# Fitting a minibinder to a VCBS repeat protein, swap by swap

A tryptophan sits on one strand of this site, offering both a broad ring to lean on and a nitrogen for hydrogen bonding. Around it lie more strands, loops and a short helix, all part of a VCBS repeat-containing protein from a Chitinophagaceae bacterium.

The target: MIDARLNNNRVKGFSEQRLPESMYELFDFVDDNKQVKQLGRGDYYLIGKRYKISDNTIGLLMFGSDDKISTSSQLFVWDIKAGKIVQTVYLAASYGDEEGFSNAISYLEDVNGDKKMDIVNITCSSDYSSKKKYQVASTIYVFNGQRFIATKQKADLKKYPAQCK

The starting design, an 81-residue minibinder: MSEVERTIESLKELARQGKHVEAVRRLLNYKLKLEELPEMLEGAEEVEEILEAIDPQMAEDFDIMSGFPLAPFIEEARRRQ

The two are predicted to dock like this:
């Protein structure tokens, strides 16, 4: 399970040392809307595990925090032939205020039998105007050989439970 | 010329041109590719020398970022010679 919630100012599964700002530019990429994305200067980042996605593709897990109220964990998809990041996937996010909250987590495993890592992303949210109802949404991403693609398949929440607190 | 030798020459050329970020990006790509290869990092000593010629602080920062410092591999390679 990939998480972004802090516990005693730590996030499970990530380095205790911050990514040096001199290394931020390595994670620049062009998103699906052809916009250049960069790591934020006011944020701090922690390196997590590496994942072999395919013979040409490595996933780099990174936690990010702004100093205010939001945290995230992202998978940076590195294409070996291109020599750069080609995609990010938000695996986890934690945000809350007096009007509501949202908490997303992910499970990384083969869920379609193709022996490649898939992503099961599960978001639990509450809008306090809806008076205590949790809303749970799931997205399963599969790797198509070049990038992760969202599918219409729903997650089995008994196998992949949400985190609503 | 081997892939290792071509990579090293490419890094040296980028460093001479002052393209330090591109040199570090090429190095990261090479290191990520090697995680599928044998345990010994061929050419590790030359790669570390290139990083230190670019910026010694970037060499240290790269070791922190990669979680795989080059120095132990260079020492092992020297012991085997």
């Amino acid at each position: 399970m990939i998480d972004a919630r802090l516990n005693n100012n730590r996030v499970k599964g990530f380095s205790e040392q911050r990514l040096p700002e001199s290394m931020y530019e390595l994670f620049d990429f062009v998103d699906d809307n052809k916009q250049v994305k960069q790591l934020g200067r006011g944020d701090y980042y922690l390196i997590g595990k590496r994942y072999k996605i395919s013979d040409n593709t490595i996933g780099l897990l990174m936690f990010g925090s702004d100093d205010k109220i939001s945290t995230s964990s992202q998978l940076f998809v590195w294409d070996i032939k291109a020599g750069k990041i080609v995609q990010t996937v938000y695996l986890a996010a934690s945000y809350g205020d007096e009007e509501g909250f949202s908490n997303a987590i992910s499970y990384l495993e083969d869920v379609n039998g193709d022996k490649k890592m898939d992503i099961v992303n599960i978001t639990c949210s509450s809008d306090y105007s809806s008076k205590k109802k949790y809303q749970v949404a799931s997205t399963i991403y599969v790797f198509n050989g070049q990038r992760f693609i969202a599918t219409k398949q729903k997650a089995d929440l008994k196998k992949y439970p949400a985190q609503c607190k | 010329m081997s892939e290792v030798e071509r990579t090293i020459e490419s890094l040296k050329e980028l460093a001479r041109q002052g393209k330090h970020v591109e040199a570090v990006r090429r190095l990261l790509n090479y290191k990520l590719k090697l995680e599928e290869l044998p345990e010994m990092l061929e050419g590790a000593e030359e790669v570390e020398e290139i990083l230190e010629a670019i910026d010694p602080q970037m060499a240290e920062d790269f070791d922190i970022m990669s979680g795989f410092p080059l120095a132990p591999f260079i020492e092992e390679a020297r012991r085997r010679q």

Every structure and outcome here is a prediction, with no binding measurement behind it. Each round makes its swaps on the template, the best design so far, and is compared with it.

## Round 1: R25Y

The binder's R25, in helix 2, lies against the target's L26 and W78 and hydrogen-bonds to the L26 backbone. With tyrosine there, the design is a poorer predicted binder. It has no reliable docked position, so we can only guess that a rigid ring replaces arginine's flexible reach badly.

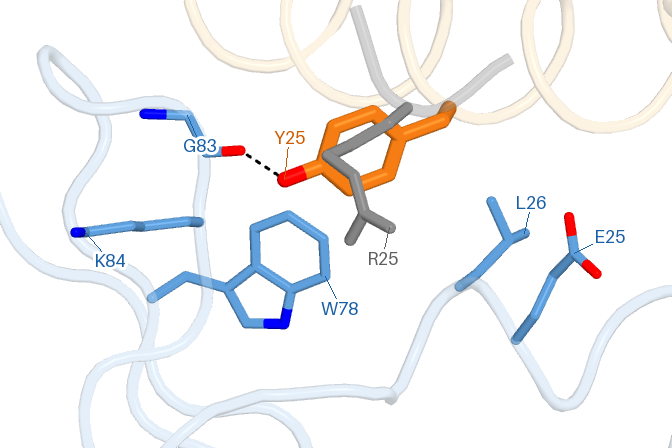
R25Y near the target's E25, L26, W78 and G83, with the old side chain gray, the new one orange and target residues blue. Throughout, dashed lines are the polar contacts of just the one model drawn; the discussion ignores those that don't recur across predictions.

## Round 2: D61E and F62L

In binder helix 4, D61 hydrogen-bonds to the target's S22 and touches P20 and M23, while F62 only grazes M23. Together, D61E and F62L are expected to reduce affinity. The complex cannot be modelled with confidence. The longer acid may overshoot S22, but F62L could equally be responsible.

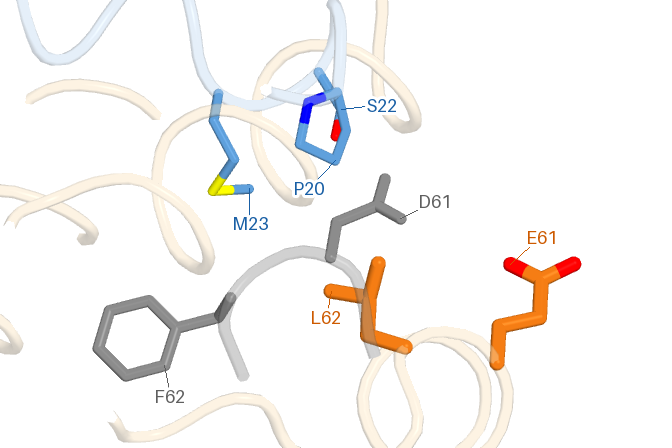
D61E and F62L laid onto the template's pose, beside the target's P20, S22 and M23.

## Round 3: V21D

V21, in binder helix 2, rests against the target's E25. Swapping it for aspartate is a predicted loss. No dependable pose emerges, though repulsion between two neighboring acids is a plausible cause.

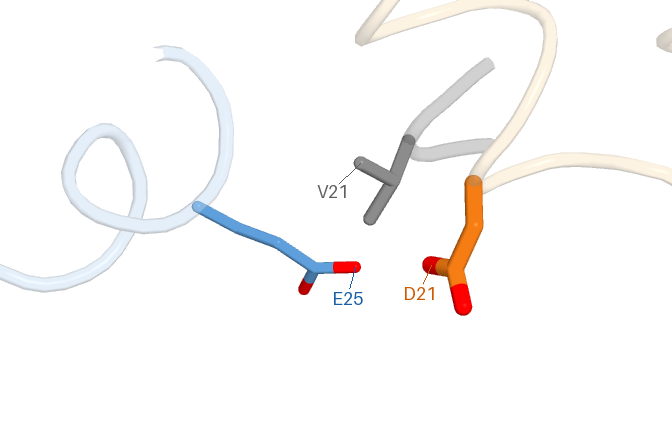
V21D laid onto the template's pose, next to the target's E25.

## Round 4: L32E, K33P and M65F

In a binder loop, L32 contacts the target's I58, L60 and W78, and K33 contacts I80. M65, in helix 4, meets the target's L19 and M23. The triple swap gives a poorer predicted binder, with an uncertain placement. Charge against a greasy patch, a stiffened loop or a bulky ring could each be the trouble.

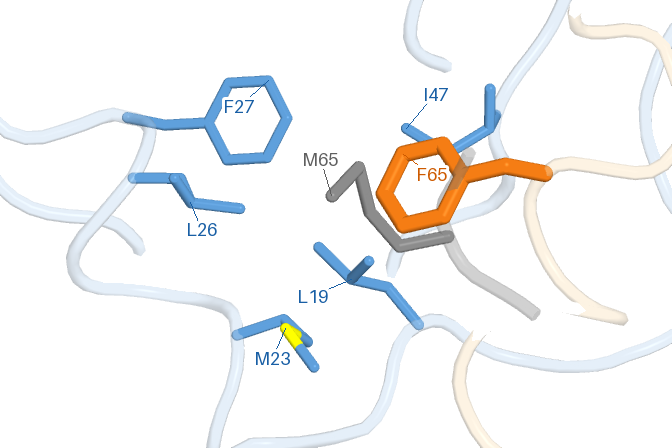
M65F among the target's L19, M23, L26, F27 and I47.

## Round 5: K31Q

The binder's loop residue K31 has no steady partner on the target. Glutamine here is expected to enhance affinity, and K31Q enters the template.

Q31 just brushes the target's R50, while the binder's E35 loses its salt bridge to R50 and E36 leaves the target's K52. These contacts don't explain the gain, though removing a positive charge near an arginine may help.

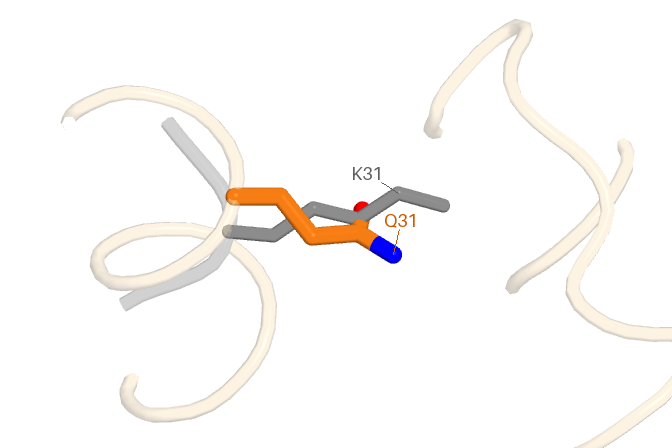
K31Q, with no target residue close enough to be drawn.

## Round 6: V21K, K33T and P72D

The binder's V21 touches the target's E25, its K33 touches I80, and P72, in helix 4, makes no lasting contact. The three swaps bring a large predicted gain, and all are carried forward.

K21 forms a salt bridge with E25, T33 still meets I80, and D72 has no steady partner. The binder also shifts: its L32 and L34 backbones hydrogen-bond to the target's R50, and its F68 reaches the target's F27. Charge pairing at position 21 is an attractive explanation, given the V21D result, but no variant isolates it.

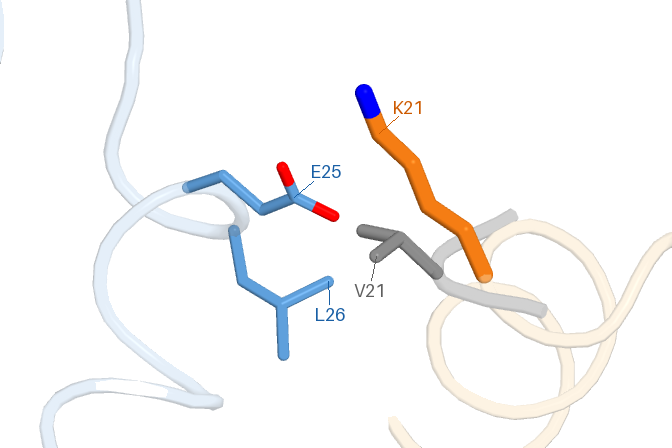
V21K beside the target's E25 and L26.

## Round 7: F68M

From binder helix 4, F68 contacts the target's F27, I47, K49, R50 and L60, and its backbone hydrogen-bonds to R50. Methionine makes this a poorer predicted binder.

M68 touches only the target's S15 and I47. The pose moves, and the binder's L32, P69 and L70 lose contacts with R50. A thin, flexible chain probably covers this surface less well than a flat ring.

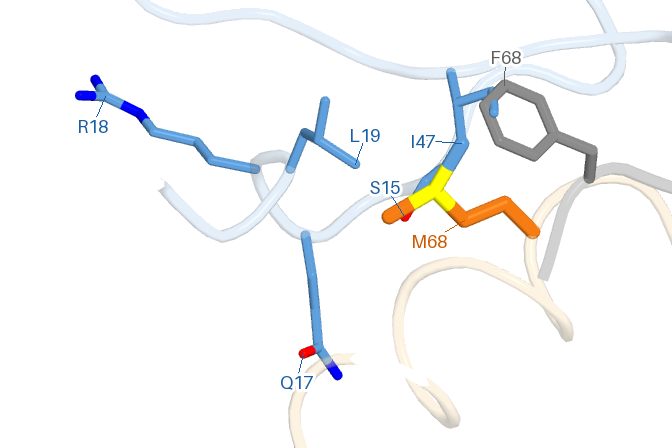
F68M near the target's S15, Q17, L19 and I47, with the old binder laid onto the new pose.

## Round 8: R6K and P69I

R6, in binder helix 1, has no stable target contact. P69, in helix 4, leans on the target's K49 and shares a backbone hydrogen bond with R50. The pair of swaps is a predicted gain, and both join the template.

K6 remains without a partner, and I69 hardly reaches R50. The binder settles differently: H20 hydrogen-bonds to the target's S22, H20 and K21 meet M23, and L32 gives up its contacts with R50 and L60. The benefit may come from this repositioning, though neither swap can be credited alone.

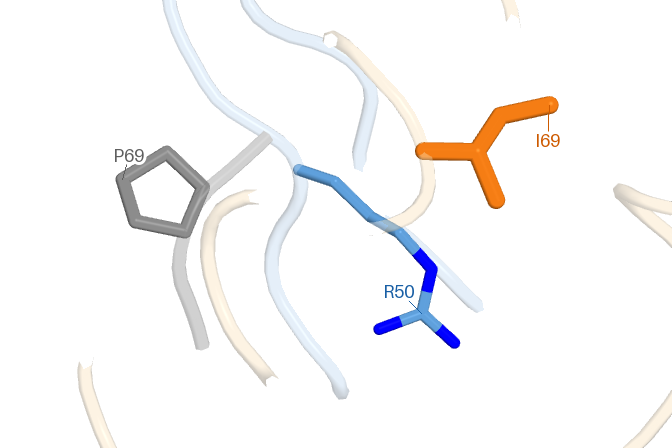
P69I beside the target's R50, with the old binder laid onto the new pose.

## Round 9: I64Y and F68Y

In binder helix 4, I64 touches the target's Q17 and P20, and F68 now sits on I47, K49 and L60. Tyrosines at both positions are expected to reduce affinity.

Y64 spreads across the target's Q17 to P20 and hydrogen-bonds to the Q17 backbone, while Y68 bonds to the G48 backbone. However, the binder's H20 loses S22 and M23, and K21 loses M23. New bonds from helix 4 seem not to repay the cost to helix 2.

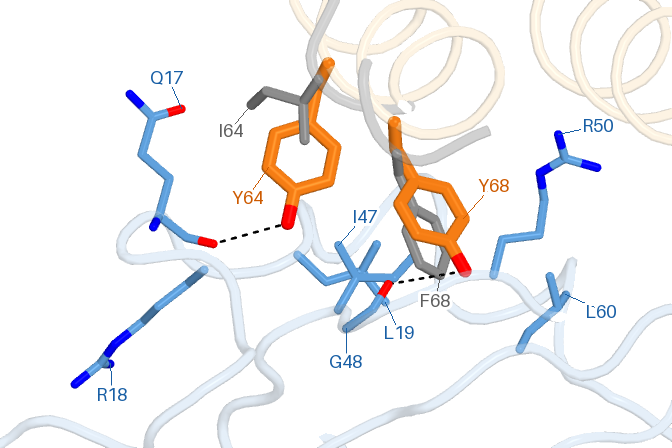
F68Y and I64Y with the target's Q17, R18, L19, I47, G48, R50 and L60.

## Round 10: K21Y, F68W and D72W

The binder's K21 pairs with the target's E25 and touches M23 and L26. F68 covers I47, K49 and L60, and D72 has a salt bridge to R50 in the current template. The variant with all three swaps is a far poorer predicted binder.

Y21 and W72 find no steady partners, W68 keeps only I47, and the pose shifts. Losing both salt bridges while enlarging the ring at 68 probably adds up, but the shares can't be separated.

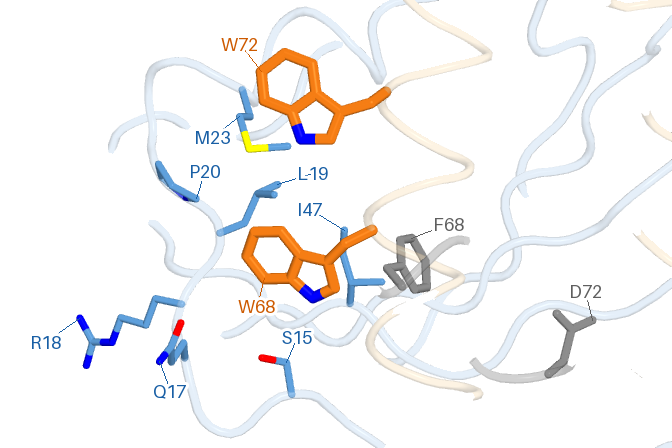
F68W and D72W, with the target's S15, Q17 to P20, M23 and I47 drawn.

## Round 11: H20L, A23I and M65A

In binder helix 2, H20 bonds to the target's S22 and touches M23, while A23 has no steady contact. M65, in helix 4, lies against the target's L19 and M23. The predicted loss from these swaps is large.

L20 still meets M23, but its side chain cannot hydrogen-bond. I23 gains no partner, and A65 scarcely reaches M23. The binder's K21 also slips off M23 and L26. Together, the swaps likely loosen the fit around the target's helix.

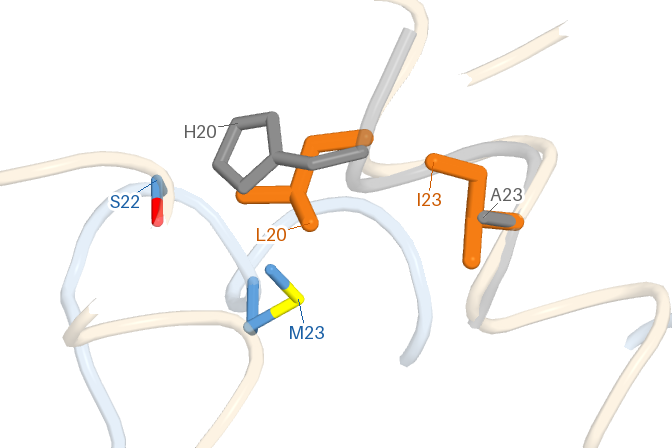
H20L and A23I near the target's S22 and M23.

## Round 12: R25Y

On this template, the binder's R25 touches the target's L26 and W78 and hydrogen-bonds to the G83 backbone. Tyrosine is expected to reduce affinity, as it was in round 1.

Y25 preserves those contacts, but the binder's H20 loses its bond to S22 and K21 leaves L26. The ring may nudge its neighbors in helix 2 out of place.

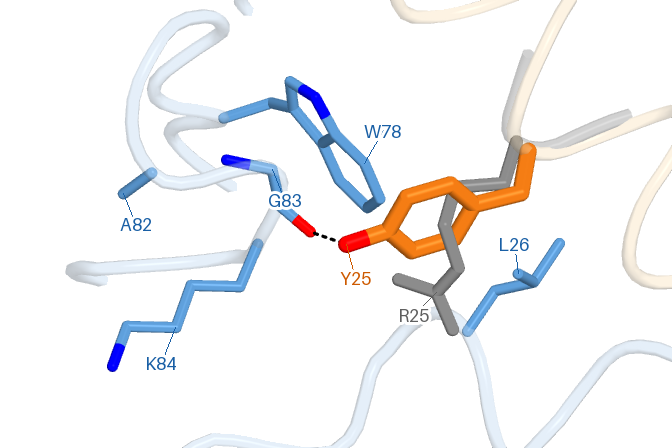
R25Y among the target's L26, W78, A82, G83 and K84.

## Round 13: L28T

L28, in binder helix 2, nestles against the target's I58, L60 and W78. Threonine yields a poorer predicted binder.

T28 reaches only W78, and the binder's H20 and K21 lose S22 and L26, respectively. A short, polar side chain probably leaves this hydrophobic patch underfilled.

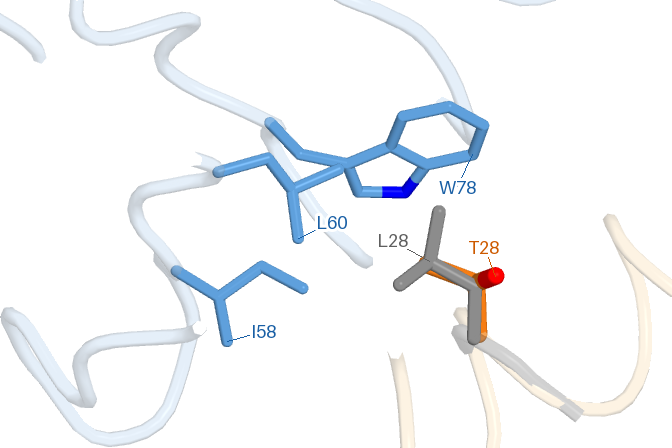
L28T facing the target's I58, L60 and W78.

## Round 14: K21E, V24E and D61A

The binder's K21 pairs with the target's E25 and, like V24 in the same helix, touches M23 and L26. D61 bonds to S22 and contacts P20. These swaps are expected to reduce affinity sharply.

There is no trustworthy pose to inspect. Plausibly, E21 repels E25, E24 pushes charge into a greasy spot and A61 forfeits a hydrogen bond, but none is tested alone.

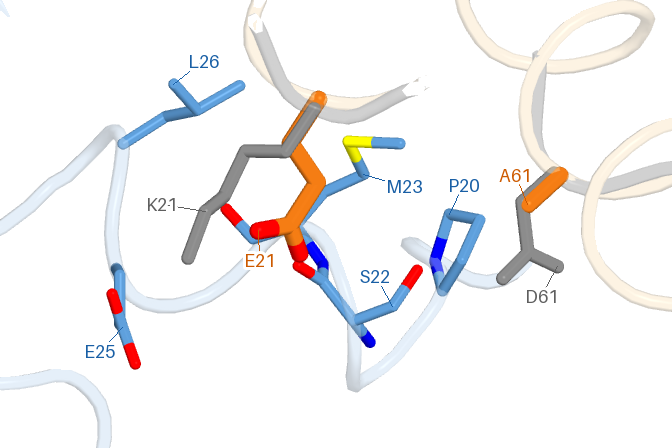
K21E and D61A laid onto the template's pose, near the target's P20, S22, M23, E25 and L26.

## Round 15: L28F

The binder's L28, which contacts the target's I58, L60 and W78, becomes phenylalanine. Predicted affinity is about unchanged, and the template keeps leucine.

F28 holds L60 and W78 but not I58. The binder's Q31 gains hydrogen bonds to R50 and the S54 backbone, while H20 loses its bond to S22 and D72 its salt bridge to R50. These changes may roughly cancel. Set beside L28T, this suggests that hydrophobic bulk matters more than exact shape here.

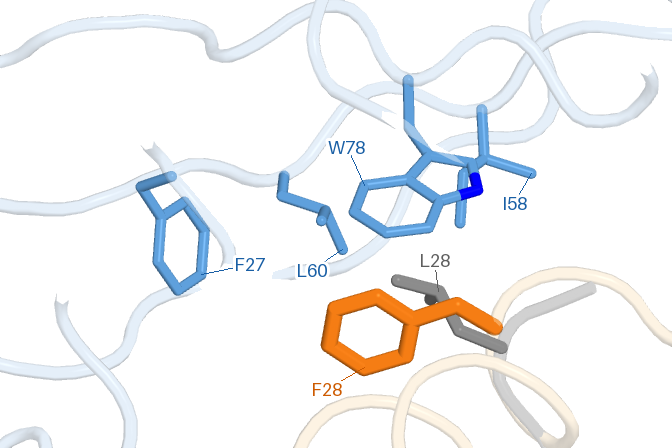
L28F with the target's F27, I58, L60 and W78.

## The final design

The best design is the round 8 template, carrying R6K, V21K, K31Q, K33T, P69I and P72D. It is a far better predicted binder than the start, with a confidently modelled interface.

Its sequence: MSEVEKTIESLKELARQGKHKEAVRRLLNYQLTLEELPEMLEGAEEVEEILEAIDPQMAEDFDIMSGFILADFIEEARRRQ

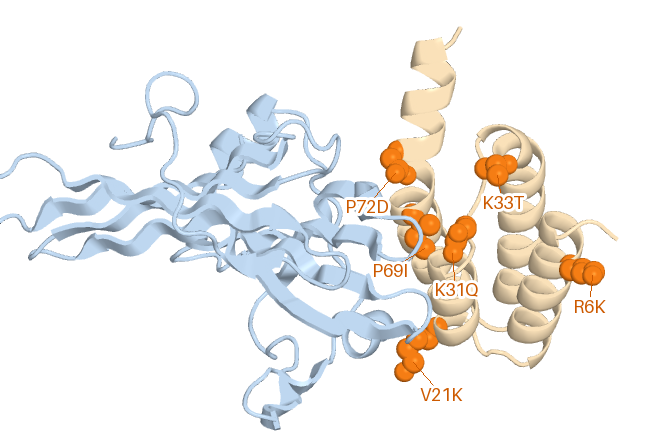
The final complex, with the target pale blue, the binder pale orange and side chains that differ from the start as orange spheres.

## What this target wants from a binder

The predictions favor a hydrophobic center with polar partners around it. In binder helix 2, position 28 needs a sizable nonpolar side chain, leucine or phenylalanine, against the target's L60 and W78. Arginine is preferred over tyrosine at 25, and N29 hydrogen-bonds to W78, though it was never varied. In the following loop, glutamine is favored over lysine at 31.

Around the target's helix, the best model uses the binder's V24 and M65 to cover M23, H20 and D61 to bond with S22, and K21 to pair with E25. Across the strands, it places the binder's F68 on I47 and L60, with the acids D72 and E75 opposite R50 and K49. Much of this rests on grouped swaps or modelled contacts alone.

The predictions argue against an acid facing the target's E25, a small polar residue at binder position 28, methionine at 68, and added aromatic bulk that displaces existing polar contacts.